# Nanobody mutations at an acidic surface of NirD

A lone arginine stood among the glutamates, aspartates and small hydrophobic patches of this site on NirD, the small subunit of nitrite reductase from Actinomycetes. The binder was a nanobody (VHH).

Target sequence: MTVLTRETHSTAVETLTWTPVVEEHRLERDVGAAALLKGRHIALYRTWNDRLYASSNVDPDTGASVLSRGIVGESGGVPTIASPLLKAVFNLETGECLTNDELSVETYPVRVVDGIIQVGLDF

Starting nanobody: QVQLVESGGGLVQAGGTLKLSCAASGSTSSIRAMAWYRQAPGKQRELVASINSYGSTYYADSVKGRFTISKDNAENTLYLRMNSLKPEDTAVYYCKAIVREGLYPTPYWGQGTQVTVSS

A model of the two together, with the target as the first chain:
Amino acid sequence: MTVLTRETHSTAVETLTWTPVVEEHRLERDVGAAALLKGRHIALYRTWNDRLYASSNVDPDTGASVLSRGIVGESGGVPTIASPLLKAVFNLETGECLTNDELSVETYPVRVVDGIIQVGLDF
Amino acid sequence: QVQLVESGGGLVQAGGTLKLSCAASGSTSSIRAMAWYRQAPGKQRELVASINSYGSTYYADSVKGRFTISKDNAENTLYLRMNSLKPEDTAVYYCKAIVREGLYPTPYWGQGTQVTVSS
Repeated sequence: MTVLTRETHSTAVETLTWTPVVEEHRLERDVGAAALLKGRHIALYRTWNDRLYASSNVDPDTGASVLSRGIVGESGGVPTIASPLLKAVFNLETGECLTNDELSVETYPVRVVDGIIQVGLDF
Repeated sequence: QVQLVESGGGLVQAGGTLKLSCAASGSTSSIRAMAWYRQAPGKQRELVASINSYGSTYYADSVKGRFTISKDNAENTLYLRMNSLKPEDTAVYYCKAIVREGLYPTPYWGQGTQVTVSS
């Protein structure tokens, strides 16, 4: 079980559909994996410290579905994904691009239930 | 389309507190994340804090522990509470919303609100 929020916040009440994707042990650390979920390309990432993240797999800088093939990293304690094409760097917590404020990616909540990674989708 | 209007800026002495607001209107149900950016004269615009629709937050190191981002979904209003303000926080503060429109999100920006911190 994974807790995804820790800060003071106000959010819309939304019903998430938790979609199973892959067994947790099959996702390597510092490597991304791509899945097609509800018609969208979703990337999953596992960081060196065993945190799980999900984002759109589409690189908004190029329009190509490639982010899972990028470099998983960290900037100032924040998990990141760097695109393999033009090197845009995205914050995996909220989706903001750290290298270009006109770009962003959608991020999604992740949890583990009975050893299976699930992604929370609101579509 | 989403429209963003910031308010709450002003002049404050160092050590003071301000609360910025950003009212969102239009297709607000499609907003996936919101953020505050700031731009000081002669500098590039920088991310200050962000919050996604699931409540995850991010803060730049320069403001951690002093600033708090929050969103009131019923009023579609983003807030930034700024405590222990420093002259270095002087900047135009911009609200940004990321809206789901097709394959990747589209950014919308407000016009900004000036914050000036005097010593």

All structures and outcomes here came from a structural model, so they are plausible predictions that no experiment has checked. Numbering is sequential along each chain, not by an antibody scheme. Each round mutated the parent, meaning the best design up to that point.

## Round 1: L103D

With L103D, predicted binding rose. The leucine in the binder's CDR3 had only grazed target V58, and the aspartate made no lasting contact, while binder Y54 lost its hydrogen bond to target D122. These contacts did not explain the gain. L103D was carried forward.

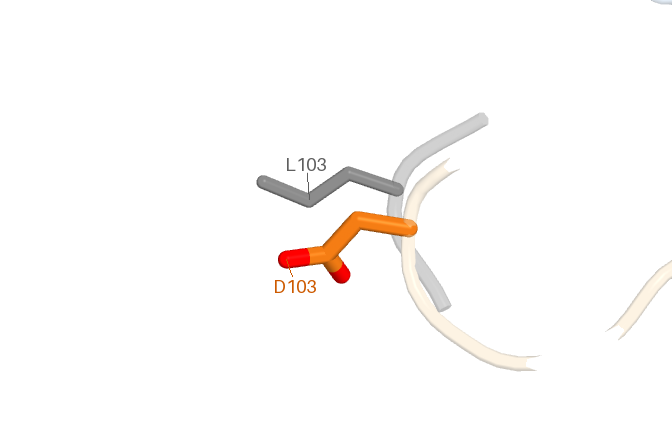
L103D, with the old side chain gray and the new one orange; target residues, blue in these close-ups, are too distant to appear. Here and below, any dashes link polar atoms that lie close in one sampled model; the description keeps to bonds found in a majority of the models.

## Round 2: R100Q

R100Q likely made the nanobody a much looser binder than the parent. The CDR3 arginine had formed salt bridges with target E106 and D122, despite lying near the positive target R40. Neutral glutamine cannot form such bridges, and the variant could not be placed reliably on the target. The parent stayed.

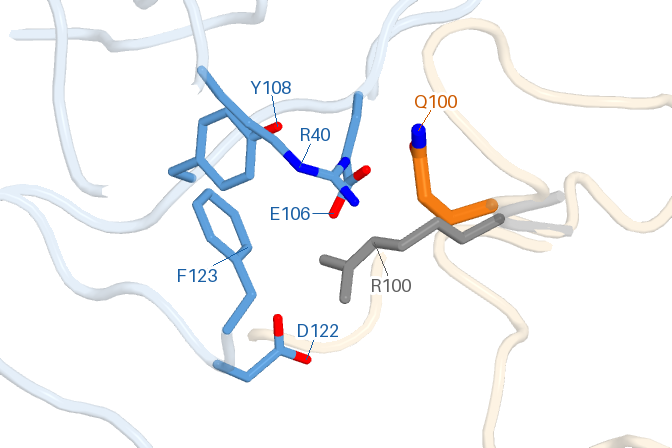
R100Q laid onto the parent's pose, with target R40, E106 and D122.

## Round 3: Y54W/Y58T

The modelled effect of Y54W/Y58T on binding was detrimental. In CDR2, the bulkier W54 kept target P109 but exchanged target L16 for T107 and Y108, while the smaller T58 still reached target V78. Binder R45 lost its salt bridge to target E102, and binder S50 its hydrogen bond to target T94. Neither mutation could be blamed alone, and both were dropped.

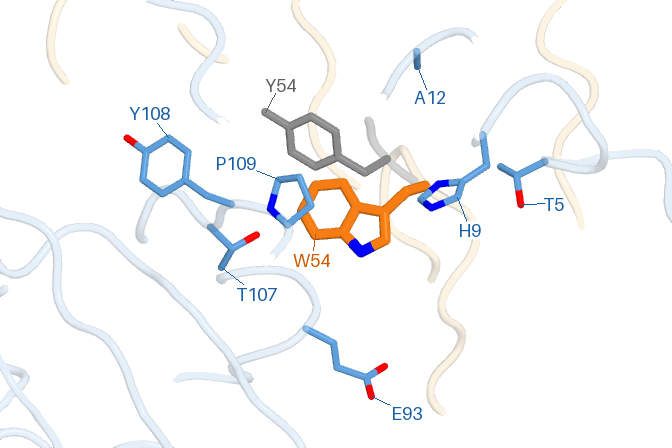
Y54W with target T107, Y108 and P109.

## Round 4: N52L

N52L came out weaker than the parent in predicted binding. The CDR2 asparagine had hydrogen-bonded to target T107 and the backbone of target E93. Leucine merely rested against target T94, which binder S50 no longer touched. Losing the amide's polar contacts probably outweighed the new packing, and N52 was retained.

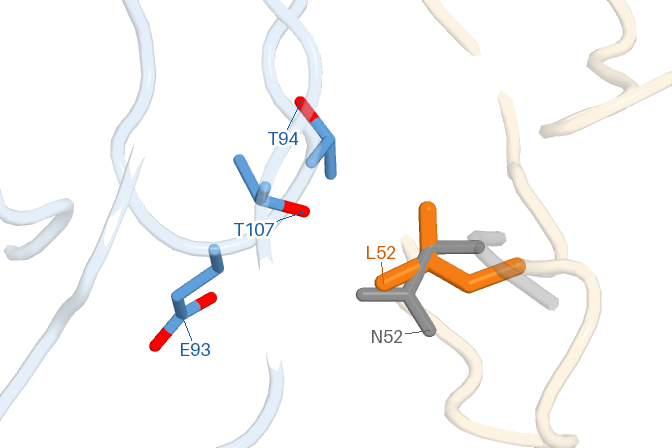
N52L with target E93, T94 and T107.

## Round 5: P107N

Introduced into this binder, P107N was a predicted improvement. The CDR3 proline had hardly reached target E102, whereas asparagine hydrogen-bonded to that residue's backbone and to target S104. Proline cannot donate hydrogen bonds, so a small amide probably suited this polar loop better. P107N joined L103D in the parent.

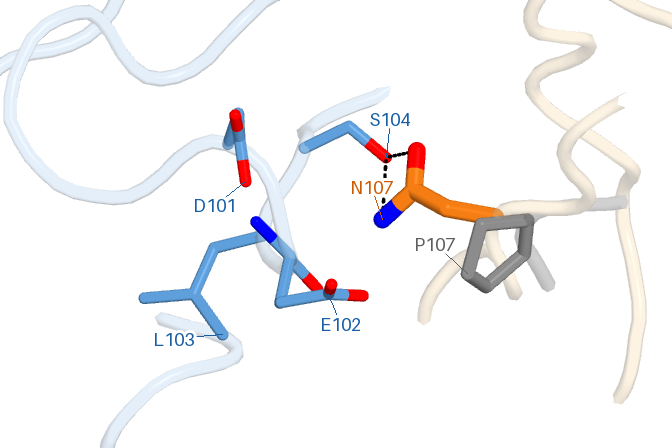
P107N beside the target loop from D101 to S104.

## Round 6: Y58H/K96W

The computed binding outcome for Y58H/K96W was a large loss. Binder Y58 had lain against target V78, and K96 in CDR3 had hydrogen-bonded to the backbone of target D101. The variant had no dependable placement. Replacing a positive charge with a bulky ring beside an acidic loop was a plausible cause, but the mutations were not separated. Neither was kept.

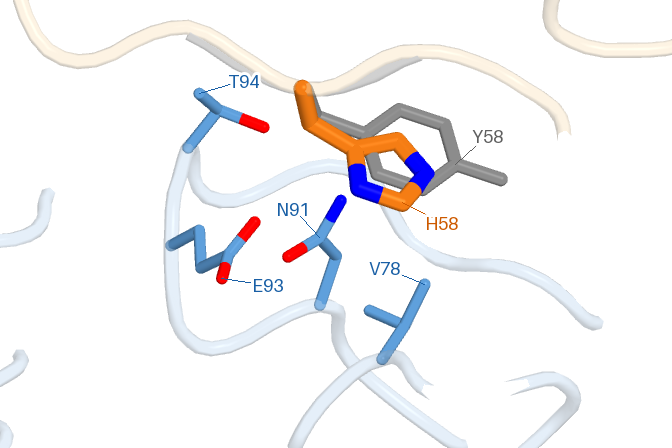
Y58H laid onto the parent's pose, with target V78, N91, E93 and T94.

## Round 7: R100N

With R100N, binding dropped sharply in the model. Asparagine is shorter than arginine and lacks the charge that had paired with target E106 and D122, and again no trustworthy complex emerged. Together with R100Q, this suggested that polarity alone was insufficient here. R100 stayed.

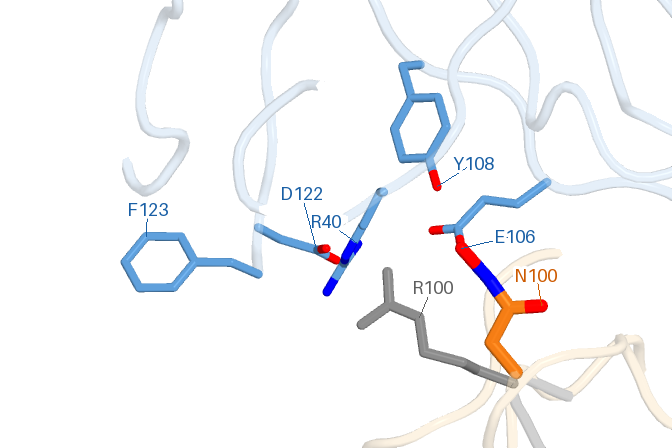
R100N with target R40, E106 and D122.

## Round 8: P105I

P105I was expected to give a looser binder than the parent. The CDR3 proline had sat against target S104 and V105, while isoleucine leaned on target E106 instead. Binder R100 pressed closer to target R40 and lost its salt bridge to target D122, which may have been the real cost. The parent was unchanged.

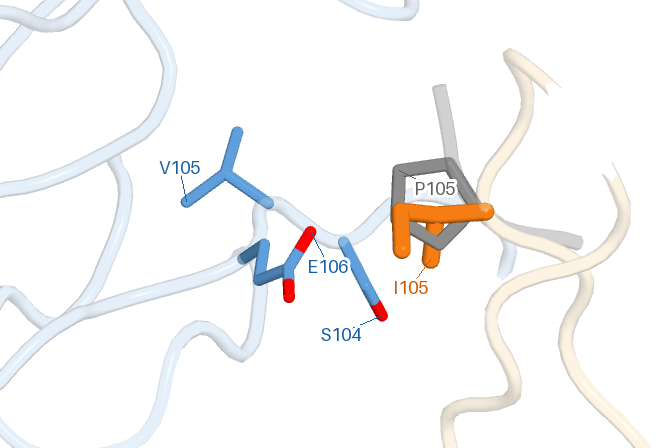
P105I with target S104, V105 and E106.

## Round 9: I98Q/P105I

The predicted effect of I98Q/P105I on binding was favorable. In CDR3, Q98 preserved the isoleucine's contact with target S104 and added hydrogen bonds to target E96 and the backbone of target T94. Binder I105 touched target S104 and E106. Binder Y37 gained a hydrogen bond to target E96, while binder S50 lost its bonds to target T94 and E96.

Since P105I alone had hurt the same parent, glutamine probably supplied the gain by engaging polar groups that isoleucine could not. Both mutations were carried forward.

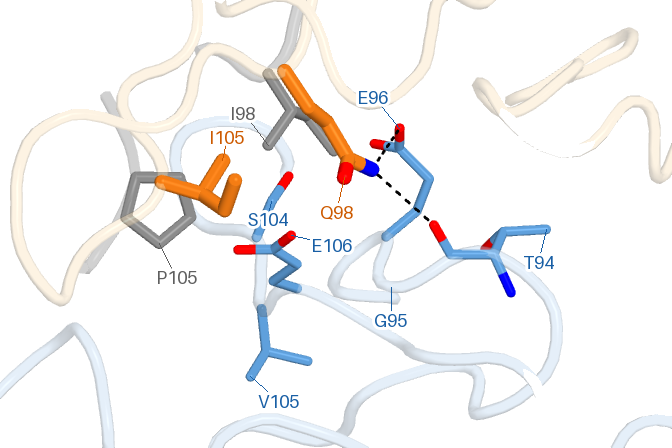
I98Q/P105I with target T94, E96, S104 and E106.

## Round 10: Y58F

Y58F was about equivalent to the parent in modelled binding. Phenylalanine kept the CDR2 tyrosine's contacts with target V78 and T94 and also touched target E93. The hydroxyl therefore seemed dispensable, though the parent retained Y58.

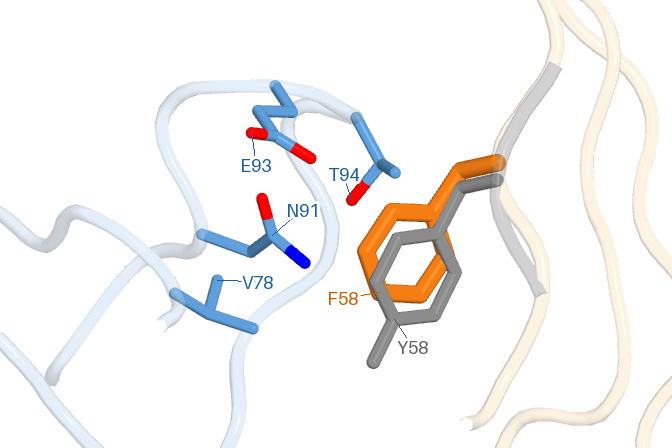
Y58F with target V78, E93 and T94.

## Round 11: S53Y

S53Y was a neutral change for predicted binding. The CDR2 serine had only brushed target S10 and A12, and tyrosine settled against A12. Covering so small a side chain apparently added little, and the mutation was not adopted.

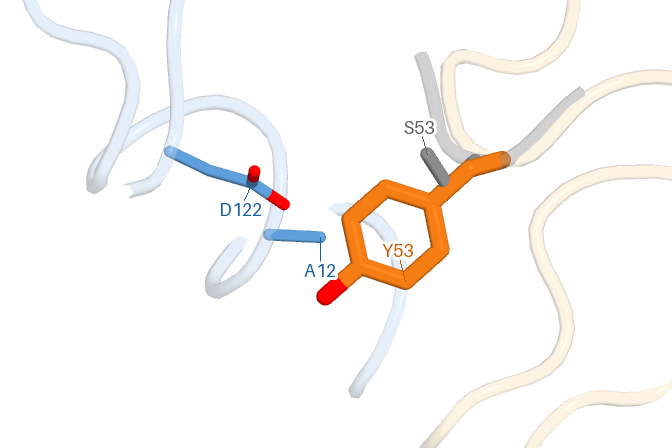
S53Y with target A12 and D122.

## Round 12: I105S

For computed binding, I105S was a wash. Serine gave up the isoleucine's contact with target E106 but touched target V105 and hydrogen-bonded to target S104. Binder K96 lost its own bond to S104, while binder S50 regained one to target T94. These exchanges may have cancelled out, and I105 stayed.

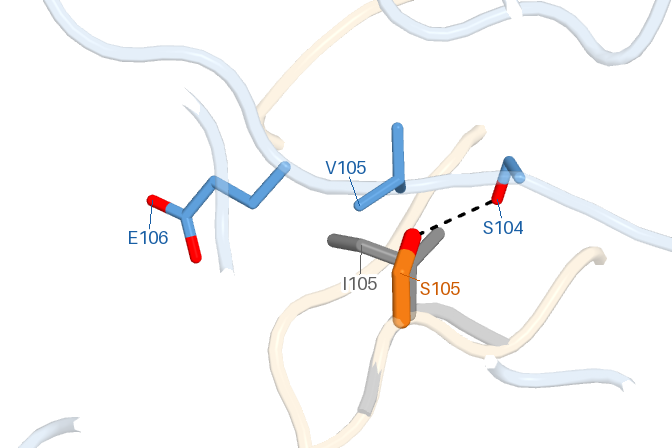
I105S with target S104, V105 and E106.

## Round 13: I51V

With I51V, predicted binding held steady. Neither side chain at this CDR2 position made lasting contact with the target, so trimming one carbon probably left the interface undisturbed. The parent kept I51.

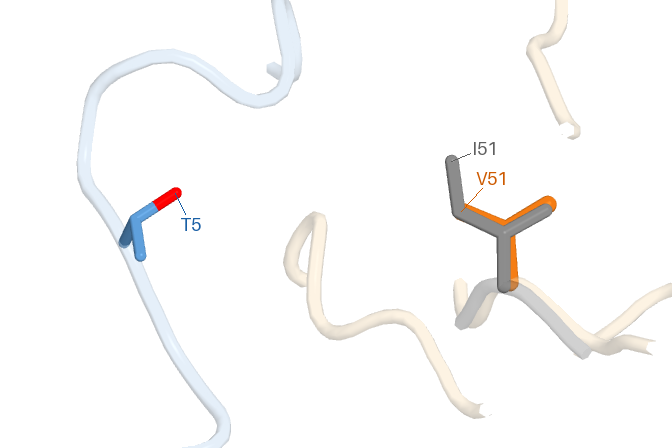
I51V with target T5.

## Round 14: G55A

G55A likely made the nanobody neither tighter nor looser. The CDR2 loop appeared to tolerate the added methyl group, but neither glycine nor alanine engaged the target consistently. G55 was retained.

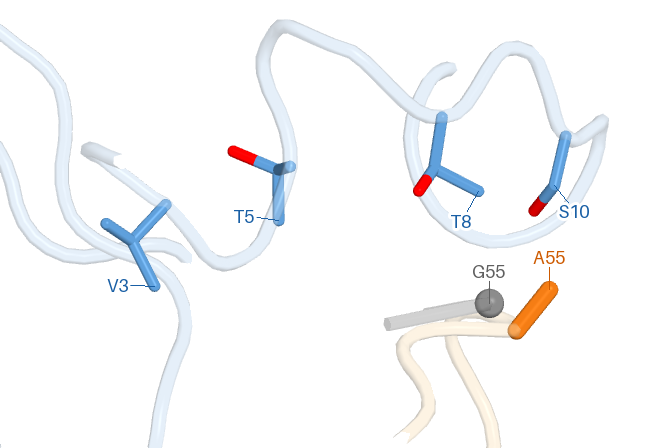
G55A with target V3, T5, T8 and S10.

## Round 15: Y58W/Q98F

The modelled effect of Y58W/Q98F on binding was strongly detrimental. Binder W58 kept target V78 but traded target T94 for N91. Binder F98 lay against target G95, S104, V105 and E106, without glutamine's hydrogen bonds to target T94 and E96. The pose shifted, and binder Y37 also let go of target E96. Lost polar contacts and added bulk were both plausible causes, and neither mutation was isolated or kept.

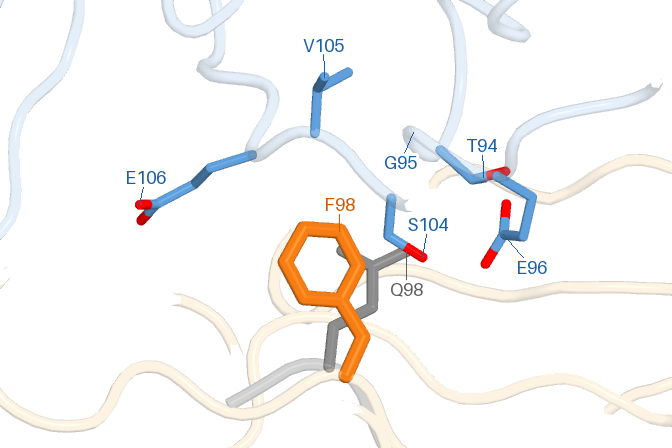
Q98F with target T94, G95, E96 and S104 to E106.

## Round 16: R32D

R32D was far weaker than the parent in predicted binding. The CDR1 arginine had formed salt bridges with target E106 and D122, whereas aspartate put a negative charge beside E106. Repulsion probably drove the accompanying shift in pose. Binder R100 lost its bridge to target D122, and binder D103 lost one that it had by then formed with target R40. R32 stayed.

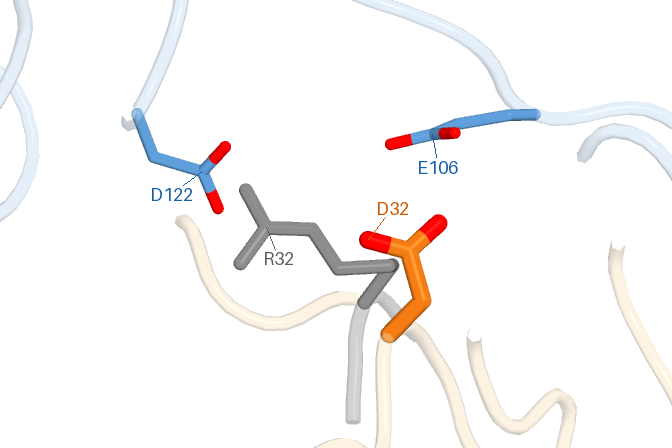
R32D with target E106 and D122.

## Round 17: Y54I

In this binder, Y54I was predicted to be a neutral change. The CDR2 tyrosine had covered target L16 and P109, while isoleucine kept P109 and met target A12 and V13. This hydrophobic patch apparently did not require an aromatic ring. The parent was unchanged.

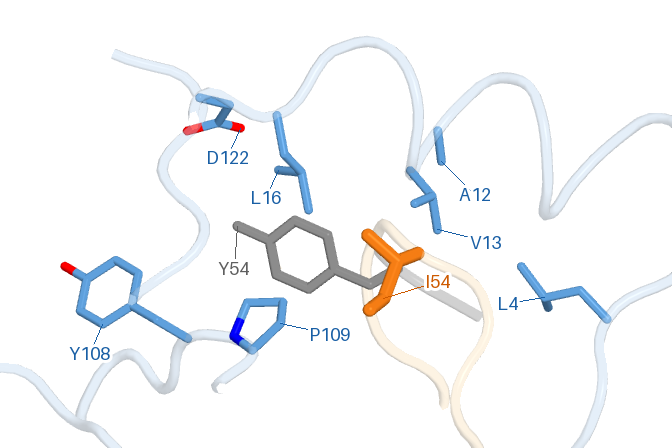
Y54I with target A12, V13, L16 and P109.

## Round 18: T57F/Y58L

The computed outcome for T57F/Y58L was neither gain nor loss. In CDR2, T57 had made no stable contact, and F57 only skimmed target E93 and T94. Binder L58 left target V78 and T94 for N91. Binder S50 gained a hydrogen bond to target T94 as binder W109 lost one to target E102. The mutations could have offset each other, and neither was adopted.

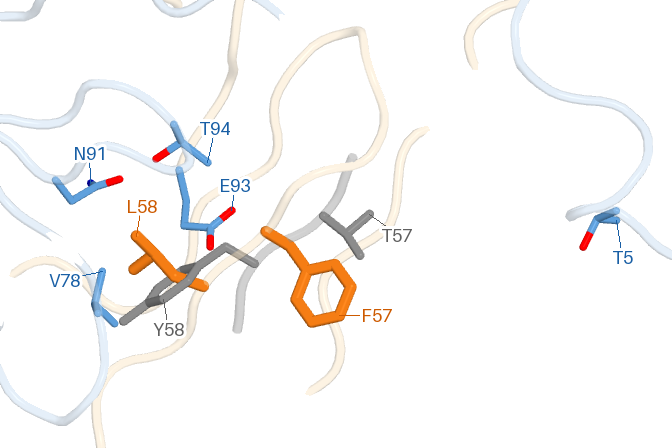
T57F/Y58L with target V78, N91, E93 and T94.

## The final design and what the target wants

The best design was the parent from round 9, carrying I98Q/L103D/P105I/P107N. Its predicted binding was far better than that of the starting nanobody, and its interface was modelled with confidence.

Final nanobody: QVQLVESGGGLVQAGGTLKLSCAASGSTSSIRAMAWYRQAPGKQRELVASINSYGSTYYADSVKGRFTISKDNAENTLYLRMNSLKPEDTAVYYCKAQVREGDYITNYWGQGTQVTVSS

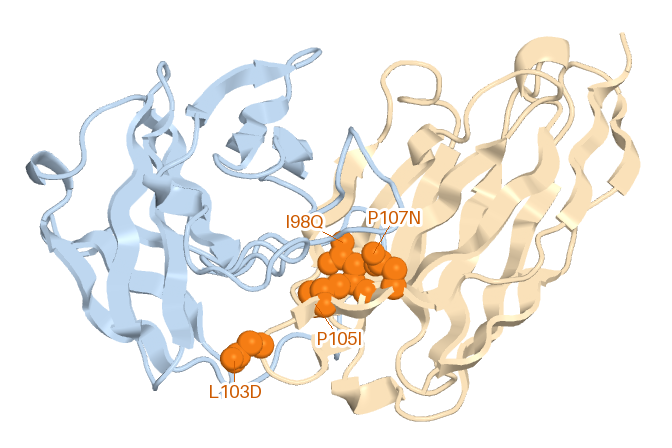
The final complex, with the target pale blue, the binder pale orange and the changed side chains as orange spheres.

The predictions favored positive charge facing the target's acidic residues. Binder R32 and R100 paired with target E106 and D122, and binder K96 and framework R45 met target E96, D101 and E102, although those last binder positions were never varied alone. Binder D103 ended up paired with the lone target R40.

Along the polar loops, the model preferred amides: binder Q98 for target T94 and E96, and binder N107 for the target E102 backbone and S104. Asparagine also beat leucine at binder position 52, though its hydrogen bonds were not evident in the final complex.

Hydrophobic contacts were more forgiving. Binder position 54 accepted tyrosine or isoleucine against target P109, and position 58 accepted tyrosine or phenylalanine against target V78. With Q98 present, binder position 105 took isoleucine or serine, and the mutations at 51, 53 and 55 made little difference.

The predictions argued most strongly against neutralizing binder R100 or reversing the charge of binder R32. They also cautioned against large aromatics at binder positions 96 and 98, though that evidence came only from paired mutations.